The starting design is an antibody Fv for which modelling finds no reliable placement on its target, a carrier domain-containing protein.

Target sequence: MNDLEKELAALMIGELNLEDIQLDALTADTPLYGEGFGLDSIDILEVALLISKKYGFELRSGDPDNQKIFASLGSLAAYVAEHRTR

Starting design: VH: EVQLVQSGAEVKKPGSSVKVSCKASGGDFLKYQISWVRQAPGQGLEWMGAIFPVLYLTNYAQKFQGRVTITADESTSTAYMELSSLRSEDTAVYYCARDIYADYNIGYWGQGTLVTVSS VL: NFMLTQPHSVSESPGKTVTISCTRSSGSFDSEHVQWYQQRPGSAPTTVIYEANKRFSGVPDRFSGSIDSSSNSASLTISGLKTEDEADYYCQSVDKKKMRAIFGGGTKLTVL

Co-folded model of the target and the binder:
């Protein structure tokens, strides 16, 4: 995992209180929704709001591309790296 | 008041596709998951899949993976379910259903759409 | 994933109490993911109970829900049974690992 992927994983574990997730067991391919991080739709919405605020960008509500963005830790990190303003 | 109004009944031939609409009103369309659930004649309820419109997250039952596509249009507050490669056993009433707030805690049901697949 | 098993049918007289069971084949129920739906003949389902024991809006307090951890089952209980309660009843839960809704096979309630 690169530095941003580690940062995002730690942020999600802390903010969503994911007690069963060990940071050193994660990879860029770890899914966010369901099996990997075990997030549900409300959790994913919380992640979306958190990263938008922290990294200074807006997600487009209802955009089909959101499915790709939130597919894995790596896809989320790549999107943040590309769109962050802070 | 939350209401879900579905498109009318359809008669289809085997091998074709059907697309059923579900117009939501009385709530915030983007905030709530919408599921599609079908019921074959004399049978129980069968979950097909769902969409979470704000993030456009979709999830499908394994049985329907590759044949079902669930979409949403924010501008019309309408969800759609398309089922392809229809067979006679796809004859059913198809319901859309909206969560109360999350995790498939369905609170609101559409009136149902009968899809009949016959030669 | 798991299955939810309901009795095929139950019957009881008006004014009495009936309990409909829903048994989970593997893994435990949790209270956040147990729902009960009523379906009268020719109609769409309506929600009766969500999150194991919460009544949906407009549902009379004679409808109640519970979980029994020892038998890994959920129950819908209808007291003061009325002829209008004659319907099919479905339990539903969630496979959290795969994020799928799972329905029970349904129970036909007859009010004699």
């Amino acid at each position: 995992m690169n530095d941003l992927e580690k940062e995002l994983a730690a942020l999600m574990i802390g903010e969503l209180n994911l007690e069963d997730i060990q940071l050193d067991a994660l990879t860029a391919d770890t899914p966010l929704y369901g099996e990997g991080f075990g997030l549900d739709s409300i959790d994913i919405l919380e992640v979306a709001l958190l990263i938008s605020k922290k990294y200074g960008f807006e997600l487009r509500s209802g955009d089909p591309d959101n499915q790709k963005i939130f597919a894995s830790l790596g896809s989320l990190a790549a999107y943040v790296a590309e769109h962050r303003t802070r | 008041e939350v209401q879900l109004v579905q498109s009318g009944a359809e008669v289809k031939k085997p091998g074709s596709s059907v697309k059923v609409s579900c117009k939501a009103s009385g709530g915030d369309f983007l905030k709530y998951q919408i599921s599609w659930v079908r019921q074959a004649p004399g049978q129980g309820l069968e979950w097909m899949g769902a969409i979470f419109p704000v993030l456009y997250l979709t999830n499908y039952a394994q049985k329907f993976q590759g044949r079902v596509t669930i979409t949403a249009d924010e501008s019309t507050s309408t969800a759609y379910m398309e089922l392809s490669s229809l067979r006679s056993e796809d004859t059913a009433v198809y319901y859309c259903a909206r969560d109360i707030y999350a995790d498939y805690n369905i609170g609101y049901w559409g009136q149902g759409t009968l899809v009949t697949v016959s030669s | 994933n798991f299955m939810l098993t309901q009795p095929h049918s139950v019957s009881e007289s008006p004014g009495k109490t009936v309990t409909i069971s829903c048994t989970r084949s593997s893994g435990s129920f949790d209270s956040e993911h147990v729902q009960w739906y009523q379906q009268r003949p020719g109609s769409a389902p309506t929600t009766v109970i969500y999150e194991a024991n919460k009544r949906f809006s407009g549902v009379p307090d004679r409808f109640s829900g519970s979980i029994d951890s020892s038998s890994n089952s959920a129950s819908l209980t209808i007291s003061g049974l009325k002829t209008e309660d004659e319907a099919d009843y479905y339990c539903q839960s969630v496979d959290k690992k795969k994020m799928r809704a799972i329905f029970g096979g349904g129970t036909k309630l007859t009010v004699l």

All structures and outcomes here are computed, so statements about binding describe a predicted interface that no experiment has tested. Each design modifies the template, the best design so far. Residues are numbered sequentially along each chain; antibody residues are marked VH or VL, and all others belong to the target.

## Design 1

Problem: What does lysine in place of VH Ala102, in CDR-H3, do to the starting design?

Solution: It brings a large predicted gain, and this design becomes the template. The Fv now has a credible placement, yet the lysine makes no lasting contact with the target, so its contacts do not explain the gain.

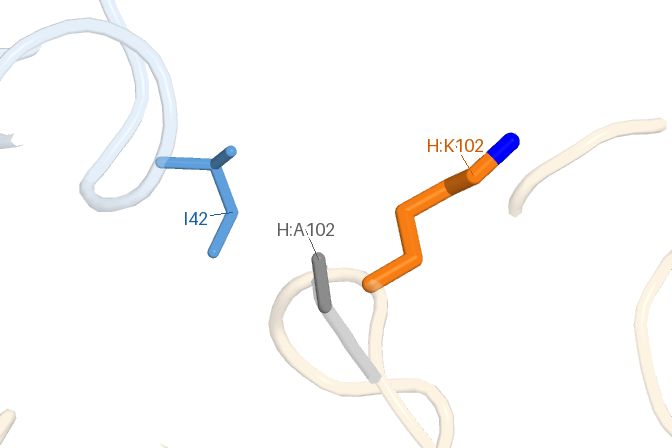
Lysine in place of VH Ala102 near target Ile42, with the old side chain gray, the new one orange and the target blue. In every panel, a dashed line is a polar contact in that particular model; a bond that most other predictions lack is treated as absent in the text.

## Design 2

Problem: How does the template fare with phenylalanine in place of VH Tyr56 (CDR-H2) and isoleucine in place of VL Met99 (CDR-L3)?

Solution: The design is predicted to bind more weakly and is dropped. Without its hydroxyl, the ring keeps Asp63 and Pro64 but loses Gly62. The shorter, branched isoleucine reaches Tyr33 but not Gly34 or Asp40, which methionine also covers. Either loss could be responsible.

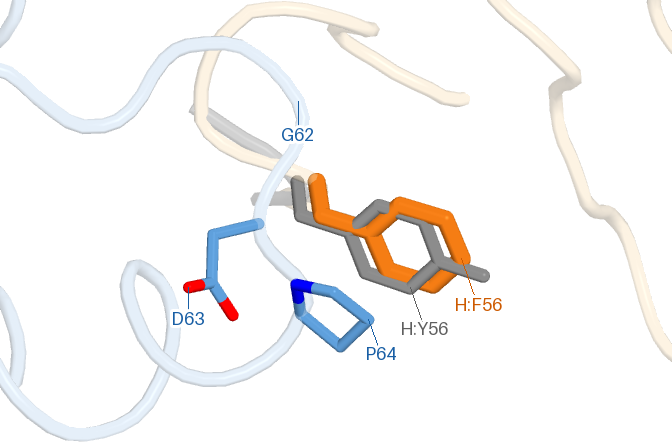
Phenylalanine in place of VH Tyr56, with target Gly62, Asp63 and Pro64.

## Design 3

Problem: What follows from tyrosine in place of VH Asp103, in CDR-H3?

Solution: It is predicted to destabilize the complex, so aspartate stays. Aspartate lies near the like-charged Asp40, but it hydrogen-bonds to both the backbone and side chain of Ser41. Tyrosine only rests against Asp40. The lost bonds apparently matter more than any relief from repulsion.

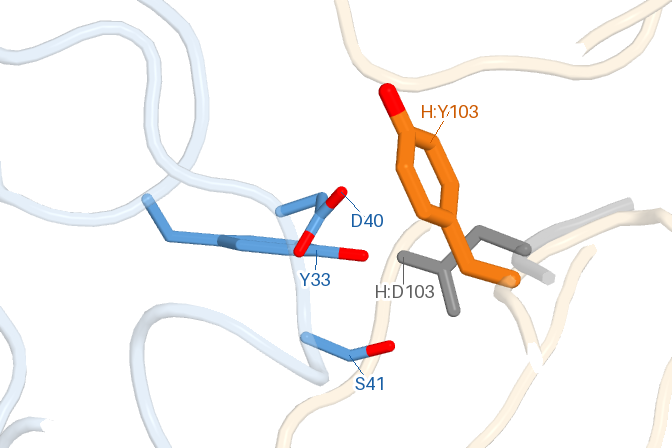
Tyrosine in place of VH Asp103, with target Tyr33, Asp40 and Ser41.

## Design 4

Problem: CDR-H2 takes asparagine in place of VH Leu57 and serine in place of VH Thr58. What is the result?

Solution: A predicted loss leaves the template unchanged. Serine preserves threonine's hydrogen bond to Gln67. Asparagine gives up leucine's packing against Ile44 and Gln67, instead touching Tyr33 and hydrogen-bonding to Ser41. Lost nonpolar contact is a plausible cause, though neither substitution is tested alone.

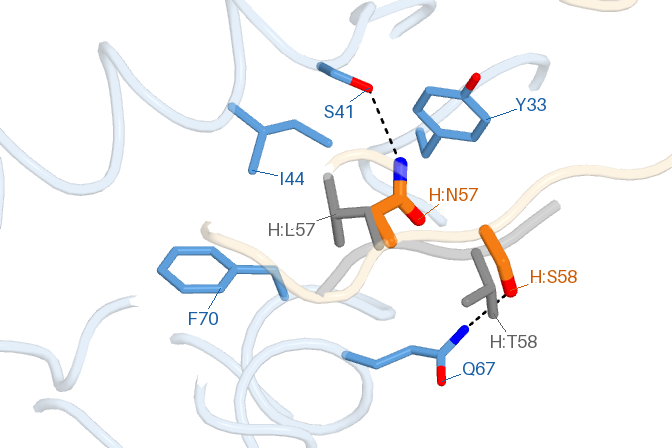
Asparagine in place of VH Leu57 and serine in place of VH Thr58, with target Tyr33, Ser41, Ile44 and Gln67.

## Design 5

Problem: What about serine in place of VH Leu57, with phenylalanine in place of VH Tyr101 in CDR-H3?

Solution: This design is predicted to bind far worse and is set aside. Either ring meets Ile42. The small, polar serine hydrogen-bonds to Tyr33 but leaves Ile44 and Gln67, while VH Asn59 loses Tyr33 and VL Met99 loses Asp40. Removing leucine may again be costly, although the ring change could contribute.

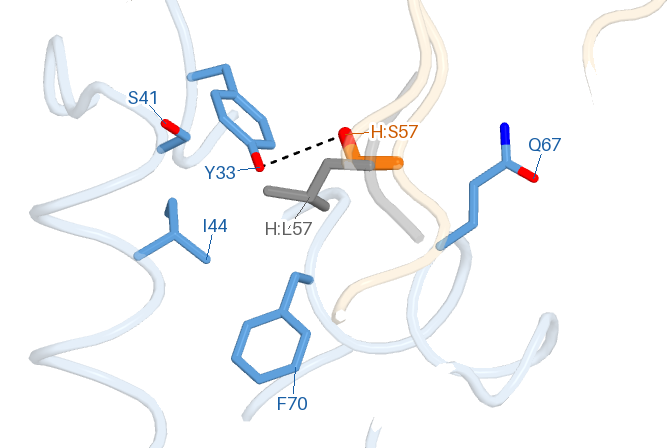
Serine in place of VH Leu57, with target Tyr33, Ile44 and Gln67.

## Design 6

Problem: In CDR-H1, what comes of arginine in place of VH Lys31 and histidine in place of VH Tyr32?

Solution: The pair is predicted to stabilize the complex, and both enter the template. Arginine grazes Leu45, whereas histidine and both old residues lack steady contacts. VH Val54 gains Ser61, and VH Leu55 gains Phe70 and a backbone hydrogen bond with Gln67. These CDR-H2 contacts also appear in designs 4 and 5, so they do not guarantee a gain.

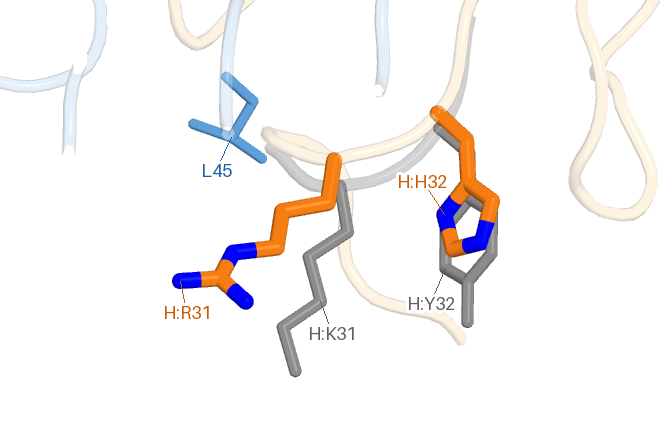
Arginine in place of VH Lys31 and histidine in place of VH Tyr32, with target Leu45.

## Design 7

Problem: How does glutamine in place of VL Met99 compare?

Solution: Predicted binding is about the same, and methionine is retained. Glutamine keeps Tyr33 and Asp40 but loses Gly34, while VH Asn59 gains a hydrogen bond to Tyr33. A flexible side chain of similar length seems acceptable even when polar.

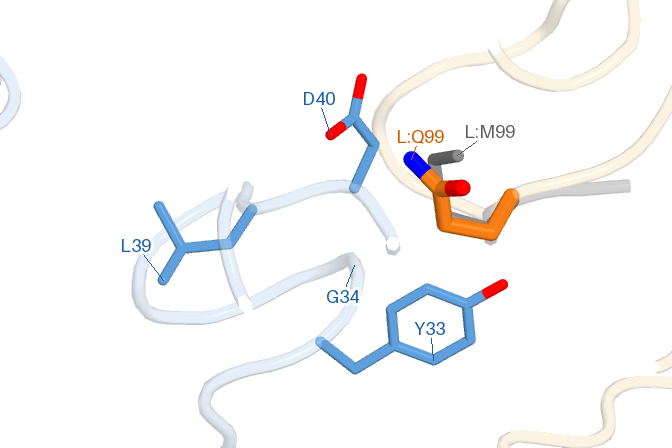
Glutamine in place of VL Met99, with target Tyr33, Gly34, Leu39 and Asp40.

## Design 8

Problem: What happens with asparagine in place of VH Val54 (CDR-H2) and tyrosine in place of VL Lys98 (CDR-L3)?

Solution: The prediction hardly moves, and neither is kept. Asparagine loses valine's packing with Leu45 and Ser61, but the backbone hydrogen bonds to Gly62 and Asn66 survive. Tyrosine, like lysine, only brushes Glu35. New contact between VL Lys97 and Glu35 may offset the lost packing.

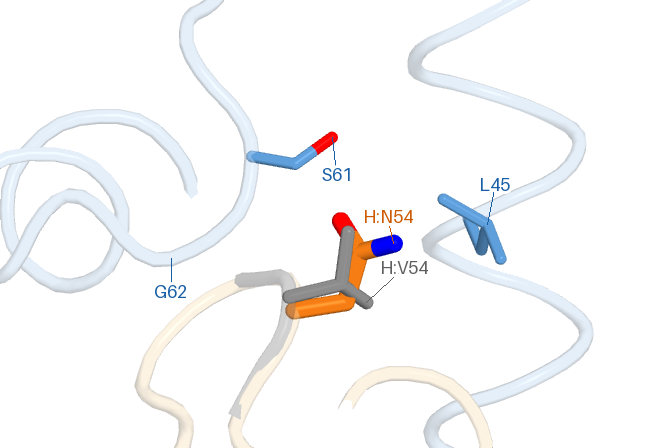
Asparagine in place of VH Val54, with target Leu45, Ser61 and Gly62.

## Design 9

Problem: What is the effect of serine in place of VH Leu30, in CDR-H1?

Solution: The design is predicted to bind more tightly and becomes the template. Leucine skims Ser61 and Gly62, serine only Ser61. Framework residue VH Glu74 now packs against Ser61 and hydrogen-bonds to it, perhaps because the smaller side chain leaves room. VH Leu55 also gains Leu59, although VH Leu57 loses Ile44.

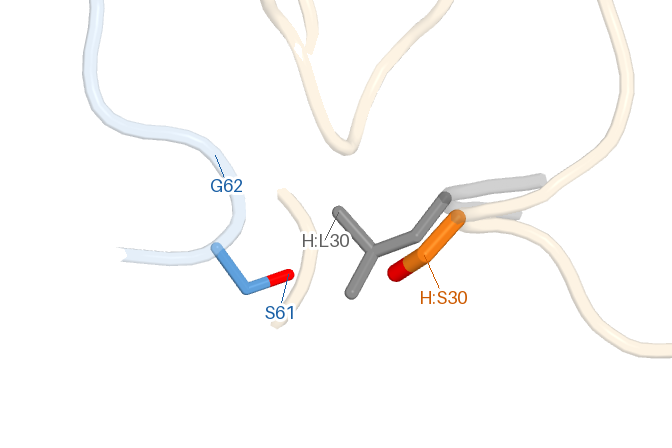
Serine in place of VH Leu30, with target Ser61 and Gly62.

## Design 10

Problem: How does tryptophan in place of VH Gln33, also in CDR-H1, fare?

Solution: It gives a predicted loss, so glutamine stays. Glutamine lightly touches Tyr33 and Ser41; tryptophan presses against both and hydrogen-bonds to Ser41. However, VH Phe52 loses Ile42, VH Leu55 loses Leu59 and VH Leu57 loses Ser41. The bulky indole seems to gain its contacts at the expense of CDR-H2.

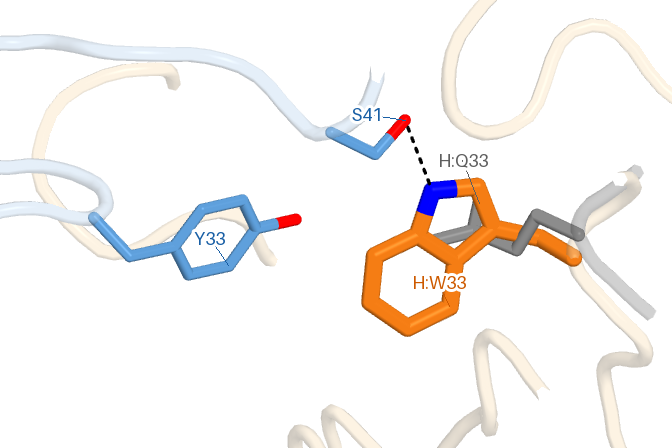
Tryptophan in place of VH Gln33, with target Tyr33 and Ser41.

## Design 11

Problem: CDR-H2 receives isoleucine in place of VH Phe52 and leucine in place of VH Asn59. What results?

Solution: The pair is predicted to destabilize the complex greatly and is discarded. Phenylalanine spans Ser41, Ile42 and Leu45 on a target helix, while isoleucine reaches only Ser41. The new leucine keeps asparagine's contact with Tyr33. Despite some new contacts nearby, VH Leu55 loses Leu59, and VH Leu57 loses Ser41 and Gln67. The cost cannot be assigned to either substitution alone.

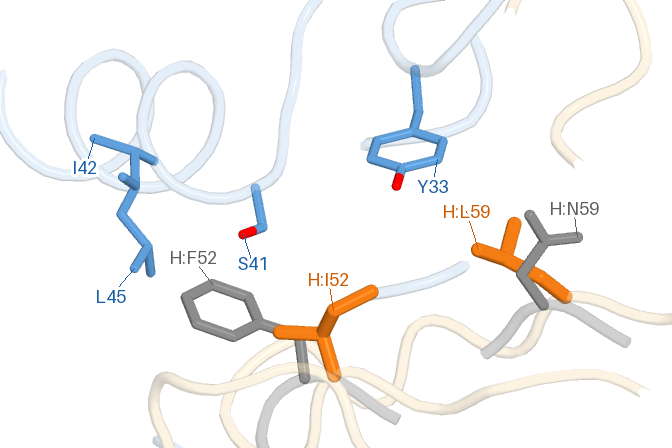
Isoleucine in place of VH Phe52 and leucine in place of VH Asn59, with target Tyr33, Ser41, Ile42 and Leu45.

## Design 12

Problem: What does phenylalanine in place of VH Tyr101 do by itself?

Solution: It is predicted to be roughly neutral, and tyrosine remains. Contact with Ile42 becomes lighter, but the hydroxyl appears dispensable. This points to the replacement of VH Leu57 as the main cost in design 5, though the template has since changed.

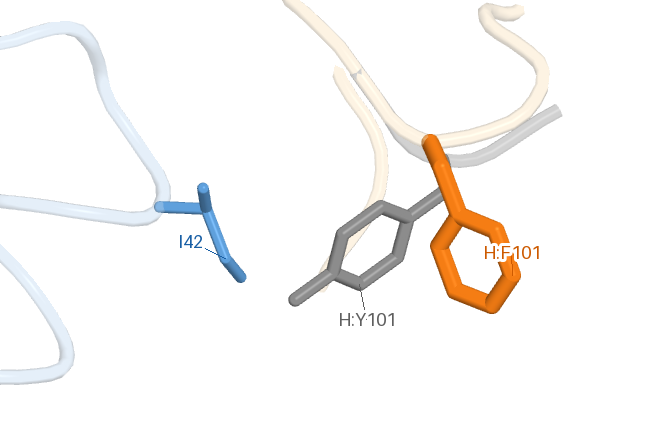
Phenylalanine in place of VH Tyr101, with target Ile42.

## Design 13

Problem: How does leucine in place of VH Phe52 compare with the template?

Solution: The design is predicted to bind about as well and is not adopted. Like isoleucine, leucine keeps Ser41 and loses Ile42 and Leu45, so those losses alone cannot explain design 11. VH Leu55 loses Leu59 and Phe70, while VH Leu57 trades Gln67 for Tyr33 and Ile44, possibly compensating. Isoleucine's branching near the backbone, or the replacement of VH Asn59, may account for the earlier result.

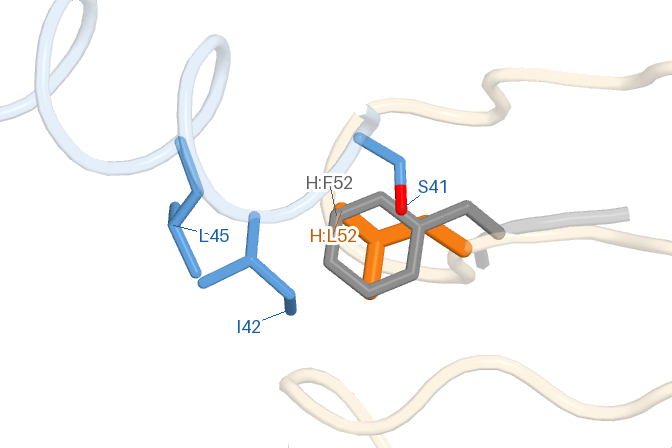
Leucine in place of VH Phe52, with target Ser41, Ile42 and Leu45.

## Design 14

Problem: In CDR-L3, what follows from arginine in place of VL Lys96 and tyrosine in place of VL Lys97?

Solution: There is no clear predicted change, and both lysines stay. Arginine adds Gly38 to faint contacts with Gly34 and Glu35. Tyrosine preserves the packing against Glu35 and the backbone hydrogen bond to it, which needs no particular side chain. VH Leu55 loses its bond with Gln67 without evident net cost.

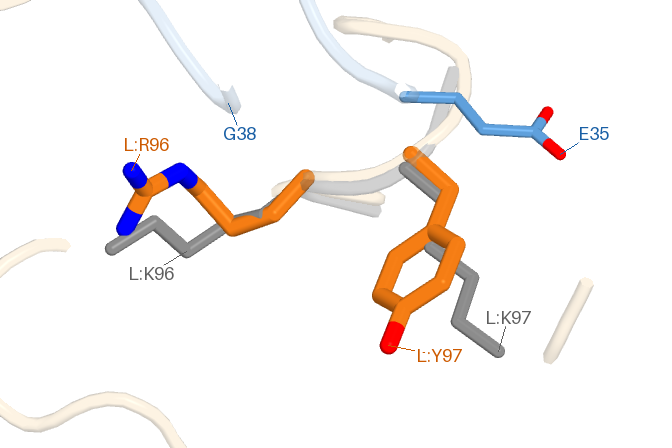
Arginine in place of VL Lys96 and tyrosine in place of VL Lys97, with target Glu35 and Gly38.

## Design 15

Problem: What if phenylalanine in place of VH Leu55 (CDR-H2) accompanies arginine in place of VL Lys96?

Solution: The combination is predicted to bind worse, and the template stands. Leucine sits among the hydrophobic Ile44, Leu45, Leu59 and Phe70. Phenylalanine exchanges Leu59 for Ala48 and Asn66, and VH Val54 loses Leu45. Arginine hydrogen-bonds to the Gly38 backbone. Since design 14 tolerates that arginine, a poorly fitting ring is the likelier cause, though it is not isolated.

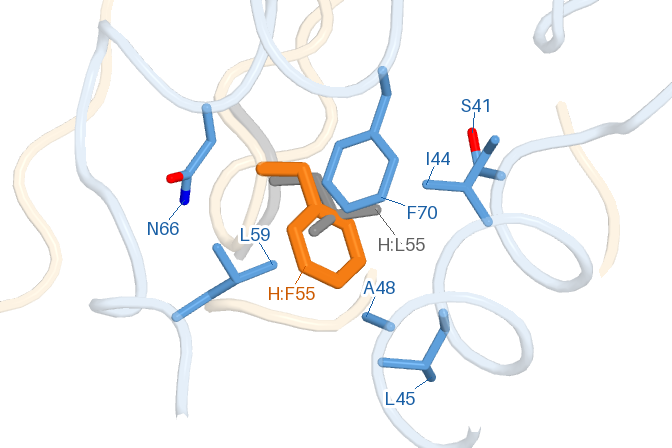
Phenylalanine in place of VH Leu55, with target Ile44, Leu45, Ala48, Leu59, Asn66 and Phe70.

## Design 16

Problem: What does leucine in place of VL Lys96 do?

Solution: Predicted binding is essentially unchanged, and lysine is kept. Both side chains merely graze Gly34 and Glu35, suggesting that the positive charge contributes little despite the acidic neighbour.

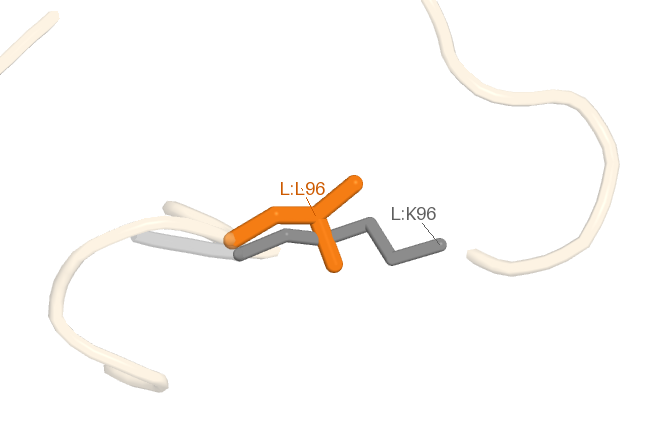
Leucine in place of VL Lys96, with no target residue close enough to be drawn.

## What the predictions favor

Design 9 is the best overall, with a confidently modelled interface, and is predicted to bind far better than the start. It carries VH Ser30, VH Arg31, VH His32 and VH Lys102.

Final design: VH: EVQLVQSGAEVKKPGSSVKVSCKASGGDFSRHQISWVRQAPGQGLEWMGAIFPVLYLTNYAQKFQGRVTITADESTSTAYMELSSLRSEDTAVYYCARDIYKDYNIGYWGQGTLVTVSS VL: NFMLTQPHSVSESPGKTVTISCTRSSGSFDSEHVQWYQQRPGSAPTTVIYEANKRFSGVPDRFSGSIDSSSNSASLTISGLKTEDEADYYCQSVDKKKMRAIFGGGTKLTVL

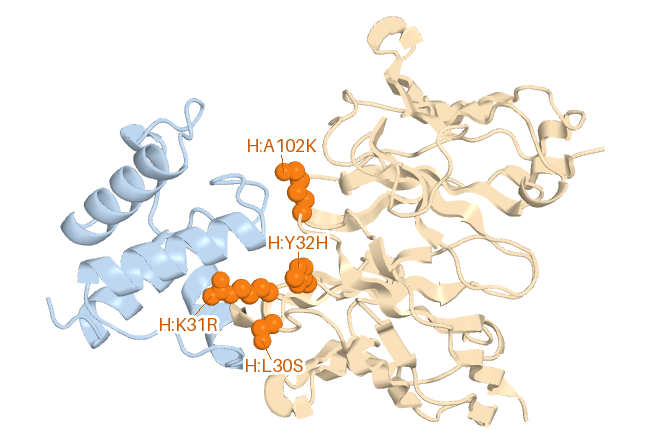
The whole final complex, with the target pale blue, the Fv pale orange and side chains that differ from the start as orange spheres.

CDR-H2 carries much of the modelled interface. The predictions favor leucine at VH 55, against Ile44, Leu45, Leu59 and Phe70, and leucine at VH 57, with phenylalanine or leucine at VH 52. Hydrogen bonds surround this core: the VH 54 backbone meets Gly62 and Asn66, a hydroxyl at VH 58 meets Gln67, and VH Asp103 holds Ser41. CDR-L3 adds a backbone bond from VL 97 to Glu35 and a long, flexible side chain at VL 99 over Tyr33 and Asp40.

Positions with little direct contact also matter: the predictions favor lysine at VH 102, a small serine at VH 30, and arginine with histidine at VH 31 and 32. They disfavor tryptophan at VH 33 and tyrosine at VH 103. On evidence from paired substitutions, they also argue against small polar residues at VH 57, phenylalanine at VH 55, isoleucine at VH 52 combined with leucine at VH 59, and phenylalanine at VH 56 combined with isoleucine at VL 99.